Q: What is the target?

A: A NusG-like N-terminal domain-containing protein from Verrucomicrobiota, possibly just one domain of it. Every structure and binding outcome here is computed, not measured.

Q: Here are the starting sequences.

Target: MQPNGTISSVKTGGSAVDMAWFCLRTHPKHEQLAAKCLRQQVGIEVLNPRVRFARPTRHGRIQITESLFPNYLFARFNWRTDLNRIHYSPGVSAIVHFGDQWPTIPDVVIEELRHVVGTDEVHELDNEVHEGEMVTVKTGAFHGLEAVVTRVMPGKDRVMLLMEFLGRQTMVEVCVTSVVRSGFHR

Binder, a 67-residue minibinder: MTRSELIKRILRKFFRRLMKHSDVSEEFMEDFFGGFFDAMEDDDDSYEFRREYREFRREFREFRRRQ

Here is the predicted structure of the unmutated complex.
């Protein structure tokens, strides 16, 4: 069974010439486990892009990391020699194929993905509200007003805002979910 | 930039490059998005992601028609 795509087959048996990027299906929420095992136990190059961001909980905001492509990751291997080792690696449910066609991902597409997410495969997304930032209130009595964040209270998921209301400078404490950032931060 | 905006930006770049540089099939596109949507089933932005996929699917069929 031969891979589809632009992979050269002019040098059979050569390790570098037969290497290609494939899309792997993982068991749900096992992308990181699969990537780790493939890298450490099989010894192949893997791309498991992830994003790290803040998410509110009832106990405050926590940092979480999610896969950018849930249920999938990419791996570079020699299909002639490595198929069984990949197939049976923990967390891997399948190598994506359709009948006798085994699609490969061009190196340039993989390189672009690496560029977008950065060298550590984890893109740090700053989705938090910060002191000095301009926000718009989206709920409550102050709906539609712009305000400056004067204090962020981690763990309680609340912020202090400074706004002009009825011609007066007013400070209020609101839930961070009651505001929307007015522009890009850094 | 919100999480959904980042994900849409990356998805848009990824699939446009796949369409341009590989003989990607509609079967591959549907498999990949199917798995993605299964994982995102209870996400607040799932409707936005489905709309983005419909647009890419339309764009993909137009691209293949012009070949």
């Amino acid at each position: 069974m031969q891979p589809n795509g632009t992979i050269s087959s002019v040098k059979t048996g050569g390790s570098a010439v037969d290497m290609a990027w494939f899309c792997l299906r993982t068991h749900p929420k096992h992308e990181q486990l699969a990537a780790k095992c493939l890298r450490q136990q099989v010894g192949i190059e893997v791309l498991n892009p992830r994003v790290r961001f803040a998410r509110p909980t009832r106990h405050g905001r926590i940092q979480i990391t999610e896969s950018l492509f849930p249920n999938y990751l990419f791996a570079r291997f020699n299909w002639r020699t490595d198929l069984n080792r990949i197939h049976y690696s923990p967390g891997v449910s399948a190598i994506v194929h359709f009948g006798d066609q085994w699609p490969t991902i061009p190196d340039v597409v993989i390189e672009e993905l690496r560029h977008v997410v950065g060298t550590d495969e984890v893109h740090e997304l700053d989705n938090e509200v910060h002191e000095g930032e301009m926000v718009t209130v989206k709920t409550g009595a102050f709906h539609g007003l712009e305000a400056v964040v004067t204090r962020v209270m981690p763990g309680k998921d609340r912020v202090m805002l400074l706004m002009e209301f009825l011609g007066r400078q007013t400070m209020v404490e609101v839930c961070v979910t009651s505001v929307v950032r007015s522009g890009f931060h850094r | 930039m919100t999480r959904s905006e980042l994900i849409k930006r990356i998805l848009r770049k990824f699939f446009r490059r796949l369409m341009k540089h590989s003989d990607v099939s509609e079967e591959f596109m549907e498999d990949f998005f199917g798995g993605f949507f299964d994982a995102m089933e209870d996400d607040d932005d799932s409707y936005e992601f489905r709309r983005e996929y419909r647009e890419f699917r339309r764009e993909f069929r137009e691209f293949r028609r012009r070949q």

Where does the binder sit?

A: On a largely hydrophobic site. Its first helix runs from the target's Phe53 past Phe69 to Val109, and its second lies along Pro70, Tyr72 and Phe98. Each variant's replacements are made in the incumbent, the best design so far, and judged against it.

Q: True or false: F28Y costs the binder some binding.

A: True, the predicted loss is large. Phe28, in the binder's second helix, rests against target Cys23, Val96, Phe98 and Pro103. Tyrosine loses Cys23, perhaps because its hydroxyl suits this nonpolar pocket poorly.

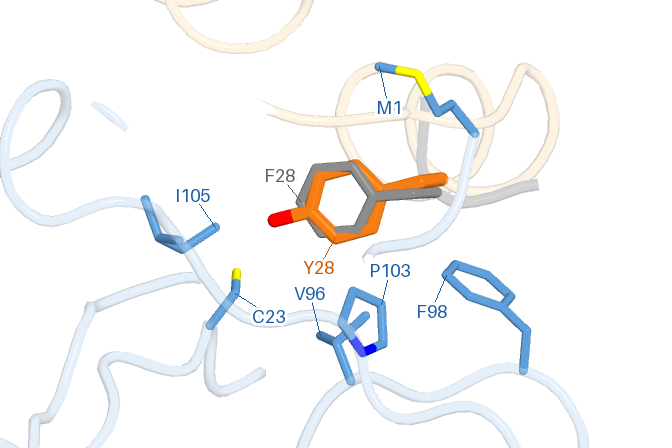
F28Y near target Cys23, Val96, Phe98 and Pro103, with the old side chain gray, the new one orange and target residues blue. Only one of the repeated predictions is pictured each time, with dashes for its possible hydrogen bonds; the description keeps to bonds found in a majority of the models.

Q: Is the variant with L11Y and L18M a better binder?

A: No, it is predicted to be far poorer. These first-helix leucines cover target Phe69 and the Ile105–Val109 patch, respectively. The variant has no reliable placement, so neither replacement can be singled out.

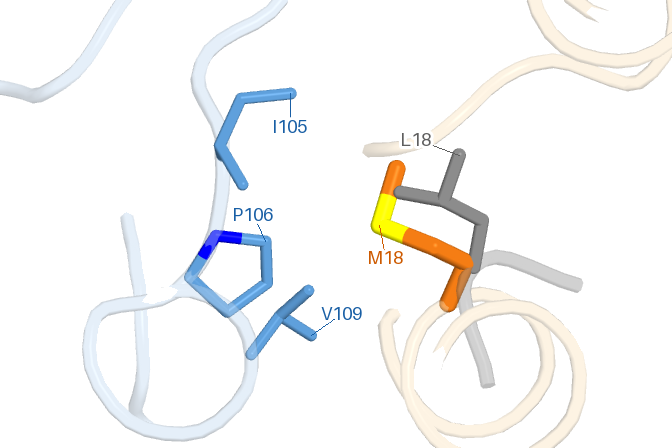
L18M near target Ile105, Pro106 and Val109.

Q: What is the expected effect of R3K?

A: Binding is expected to fall sharply. Like the binder's Arg3, lysine touches target Phe53 and forms a salt bridge with Glu66. Distant hydrogen bonds to target Asn71 and Tyr72 vanish, but the local contacts do not explain the drop.

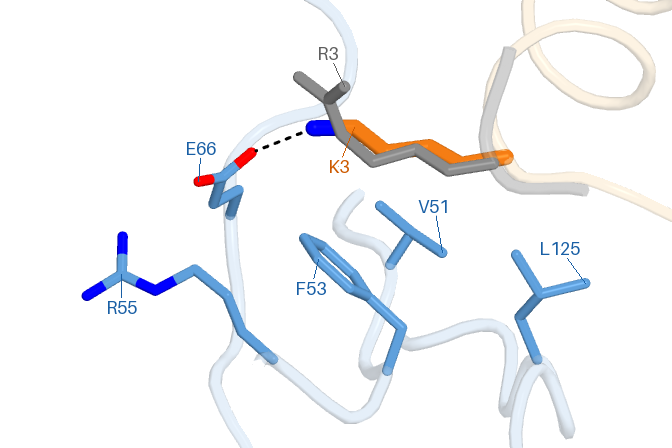
R3K near target Phe53, Arg55 and Glu66.

Q: How do T2V, E27T, D31M and G35F together compare with the incumbent?

A: They probably underperform it. Binder positions 2 and 27 lose their contacts. Met31 gives up aspartate's bonds to target Arg25 and Tyr72 and touches Pro103, while Phe35 trades a backbone hydrogen bond to Asn71 for Cys23, Val96 and Phe98. The binder shifts, possibly to accommodate that ring.

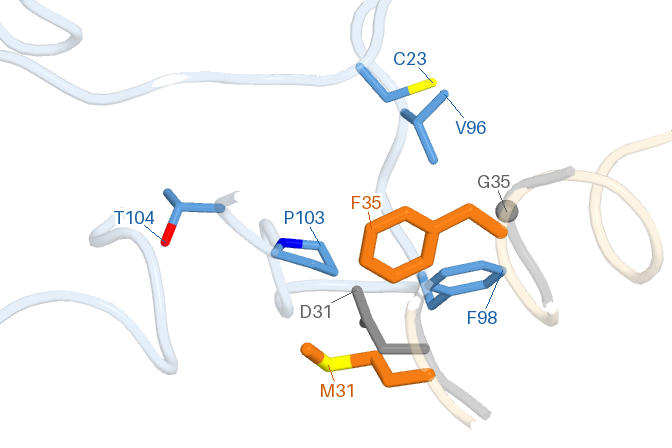
D31M and G35F near target Cys23, Val96, Phe98 and Pro103, with the old binder laid onto the new pose.

Q: Does L18D weaken or strengthen binding?

A: It weakens predicted binding greatly. The binder's Leu18 covers target Ile105 and Val109, whereas aspartate finds no lasting partner and the binder moves. Burying a charge there is probably too costly.

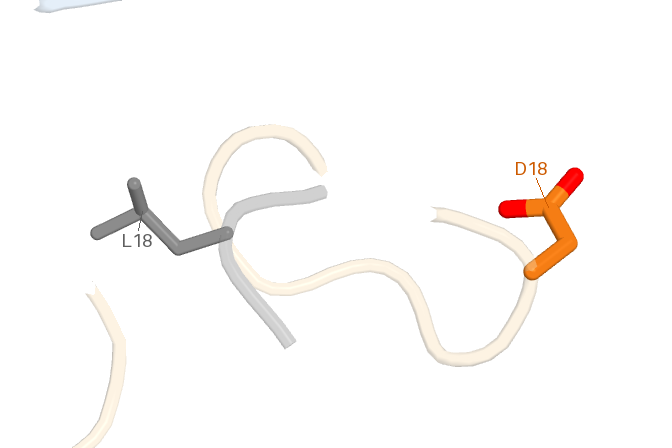
L18D, with the old binder laid onto the new pose and no target residue near enough to draw.

Q: True or false: combining L6F, I7M, I10Q and G35D costs binding.

A: False, predicted binding improves, and this becomes the incumbent. In the binder's first helix, Phe6 adds target Leu68 to leucine's contacts, Met7 reaches Val51, Leu68 and Pro70 where isoleucine only grazed Leu68, and Gln10 keeps Leu68 and Val116. Binder Asp35 takes over from Asp31 the salt bridge to target Arg25 and a hydrogen bond to Tyr72. Fuller packing and this polar anchor may both contribute.

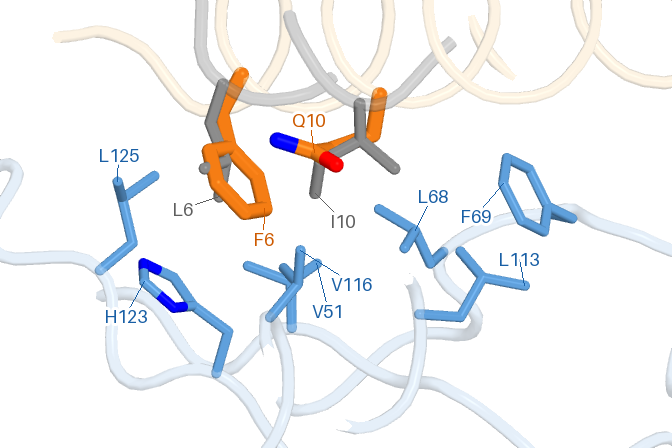
L6F and I10Q near target Val51, Leu68, Val116, His123 and Leu125.

Q: Do F14L, R17S, F28E and G34R make a better binder?

A: No, a poorer one is predicted. Binder Leu14 loses target Ile105, Val109 and Leu113, Ser17 loses the Glu112 salt bridge, and Glu28 loses Cys23 and Val96. Position 34 stays out of contact. The binder shifts, plausibly because both aromatic anchors are gone.

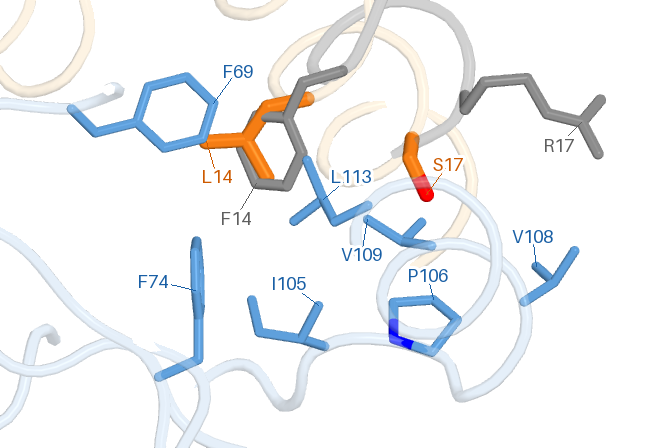
F14L and R17S near target Phe69, Phe74, Val109 and Leu113.

Q: What is expected from Q10N, L11Q, R17N and L18F?

A: Binding is expected to diminish greatly. Binder positions 10 and 18 keep their partners, and Gln11 adds a hydrogen bond to target Leu68's backbone. Asn17 reduces the Glu112 salt bridge to a hydrogen bond. That change, or a polar side chain against target Phe69, may contribute.

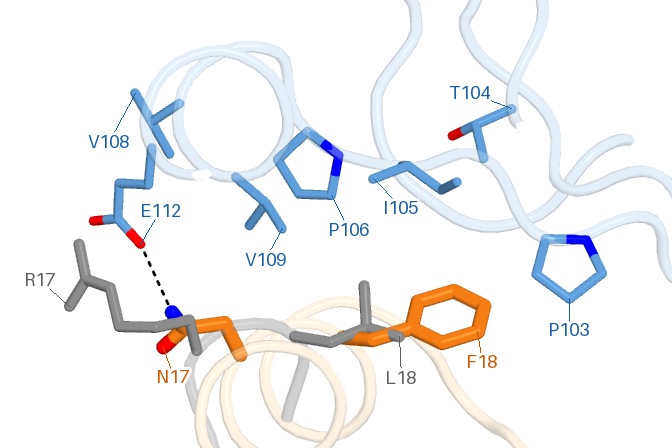
L18F and R17N near target Ile105, Val109 and Glu112.

Q: How does the variant with M7I, D35P, E48R and R64K compare?

A: It probably falls short of the incumbent. Binder Ile7 only brushes target Leu68, and Pro35 gives up aspartate's bonds to Arg25 and Tyr72, although binder Asp31 recovers the salt bridge. Proline may also strain the helix. The third-helix replacements make no lasting target contact.

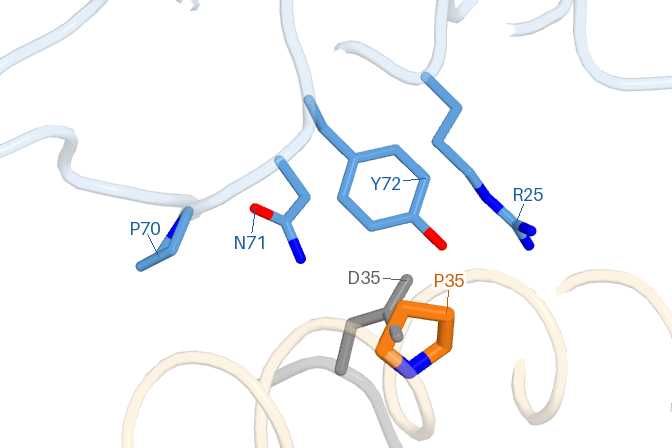
D35P near target Arg25, Asn71 and Tyr72.

Q: Do R3Y, F14W, F32D and F36H weaken or strengthen binding?

A: They weaken it greatly in the prediction, leaving no dependable pose. The old residues supply the salt bridge to target Glu66 and aromatic packing around Phe69 and Pro70. Enlarging one ring and making others polar could each disturb the fit.

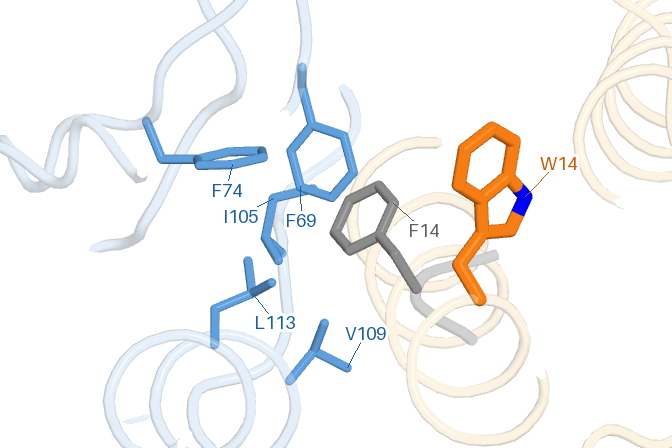
F14W near target Phe69, Phe74, Val109 and Leu113, with the variant laid onto the earlier design's pose.

Q: True or false: R17F costs binding.

A: True, a loss is predicted. Phenylalanine still lies against target Glu112 but cannot pair with its charge, suggesting that the binder's Arg17 offers more than bulk.

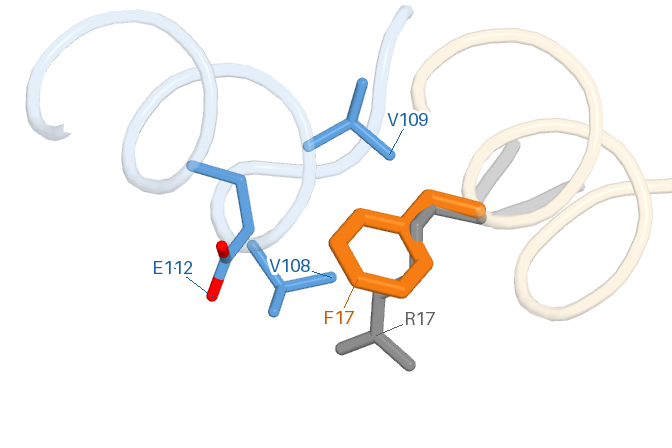
R17F near target Val108, Val109 and Glu112.

Q: Is the variant with F6L, M7K, L11M and F32Y better?

A: No, it is predicted to be much poorer, with no trustworthy placement. The old residues cover target Val51, Leu68, Phe69 and Tyr72. Lysine's charge may suit that greasy surface badly, but its effect is not isolated.

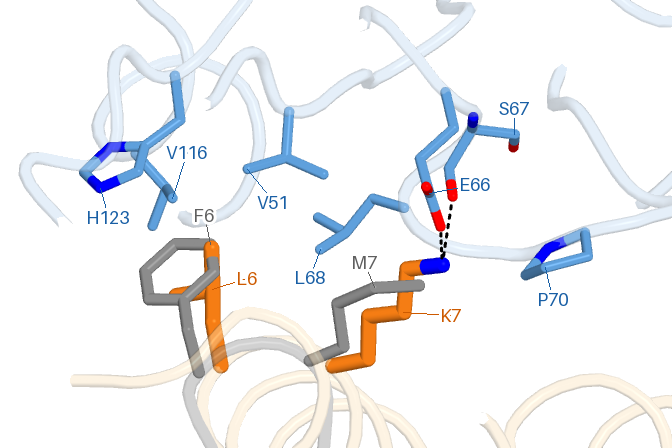
F6L and M7K near target Val51, Leu68, Pro70 and His123.

Q: What is the expected effect of Q10W, L18M, H21I and F28L?

A: A large loss is expected. The old residues meet target Val116, Ile105, Pro106 and Phe98, among others. No convincing pose emerges, so there are no new contacts to explain the result.

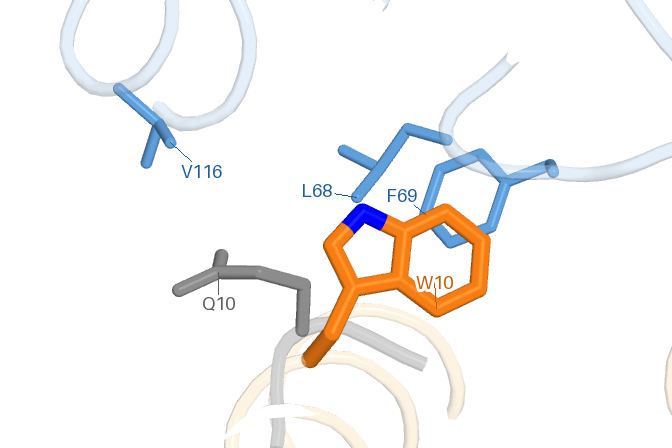
Q10W near target Leu68, Phe69 and Val116, with the variant laid onto the earlier design's pose.

Q: How do F14Y and R17L compare with the incumbent?

A: They probably do far worse. Binder Tyr14 keeps target Phe69 but loses Phe74, Ile105, Val109 and Leu113, suggesting the pocket resists a hydroxyl. Leu17 cannot form the salt bridge to target Glu112, though binder Lys13 picks it up.

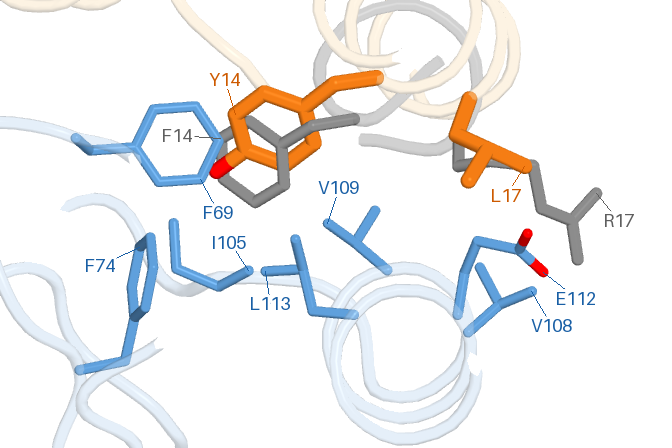
F14Y and R17L near target Phe69, Phe74, Glu112 and Leu113.

Q: Does F32M weaken or strengthen binding?

A: It strengthens predicted binding and is carried forward. Methionine keeps phenylalanine's partners, target Phe69 and Tyr72. Its flexibility may help the second helix settle, since binder Phe28 regains target Pro103 and binder Asp35 gains a hydrogen bond to Asn71.

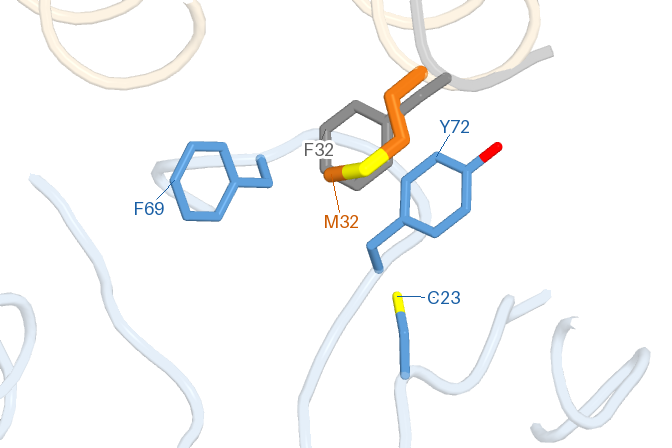
F32M near target Cys23, Phe69 and Tyr72.

Q: True or false: D31M with S46R costs binding.

A: False, a gain is predicted, making this the incumbent. Binder Met31 keeps the backbone hydrogen bond to target Tyr72 and adds packing against Arg25, Tyr72, Val96 and Phe98. Arg46, like the serine before it, makes no lasting target contact, so methionine is the likelier cause, though not isolated. Unlike in the earlier D31M variant, binder Asp35 is now present to pair with target Arg25.

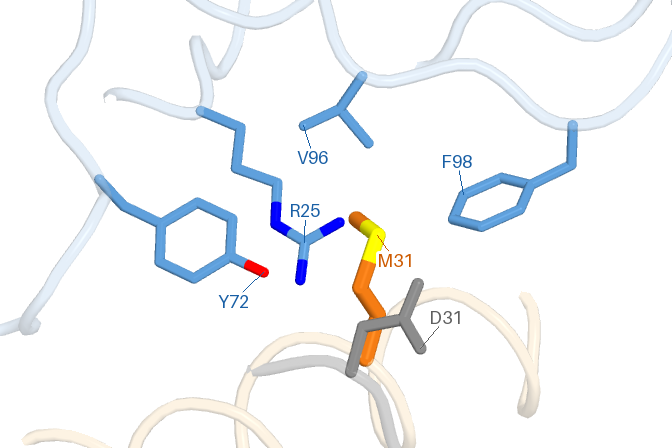
D31M near target Arg25, Tyr72, Val96 and Phe98.

Q: Does M31V make a better binder?

A: No, the two are predicted to be on par, and the incumbent stays. Valine retains only target Phe98 and the backbone bond to Tyr72, so methionine's extra reach seems dispensable.

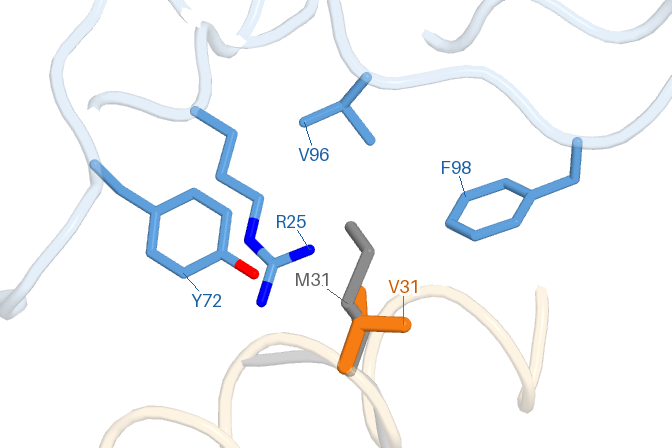
M31V near target Arg25, Tyr72, Val96 and Phe98.

Q: Which design is best overall?

A: The one carrying L6F, M7 from I7M, I10Q, D31M, F32M, G35D and S46R, predicted to bind far better than the start.

Its sequence: MTRSEFMKRQLRKFFRRLMKHSDVSEEFMEMMFGDFFDAMEDDDDRYEFRREYREFRREFREFRRRQ

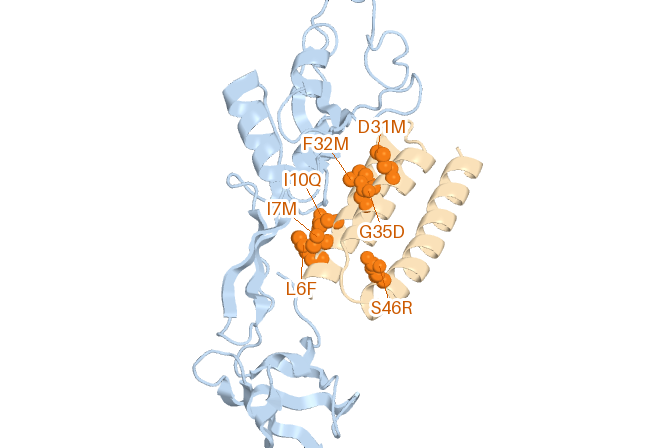
The final complex, with the target pale blue, the binder pale orange and side chains changed from the start as orange spheres.

Q: What does this target want from a binder?

A: The predictions favor phenylalanine at binder positions 14 and 28, in the pockets around target Phe74 and Val96, and leucine at 11 and 18. Phe6 and Met7, favored as part of a group, cover target Val51 and Leu68. In the second helix, the predictions prefer methionine at 32 and accept methionine or valine at 31.

Around this nonpolar core, they favor binder Arg3 facing target Glu66, Arg17 facing Glu112 and Asp35 facing Arg25. They disfavor lysine at 3, losing the positive charge at 17, and aspartate at 18 or tyrosine at 28. Tyrosine at 14 and proline or phenylalanine at 35 also look risky, though they appear only alongside other replacements.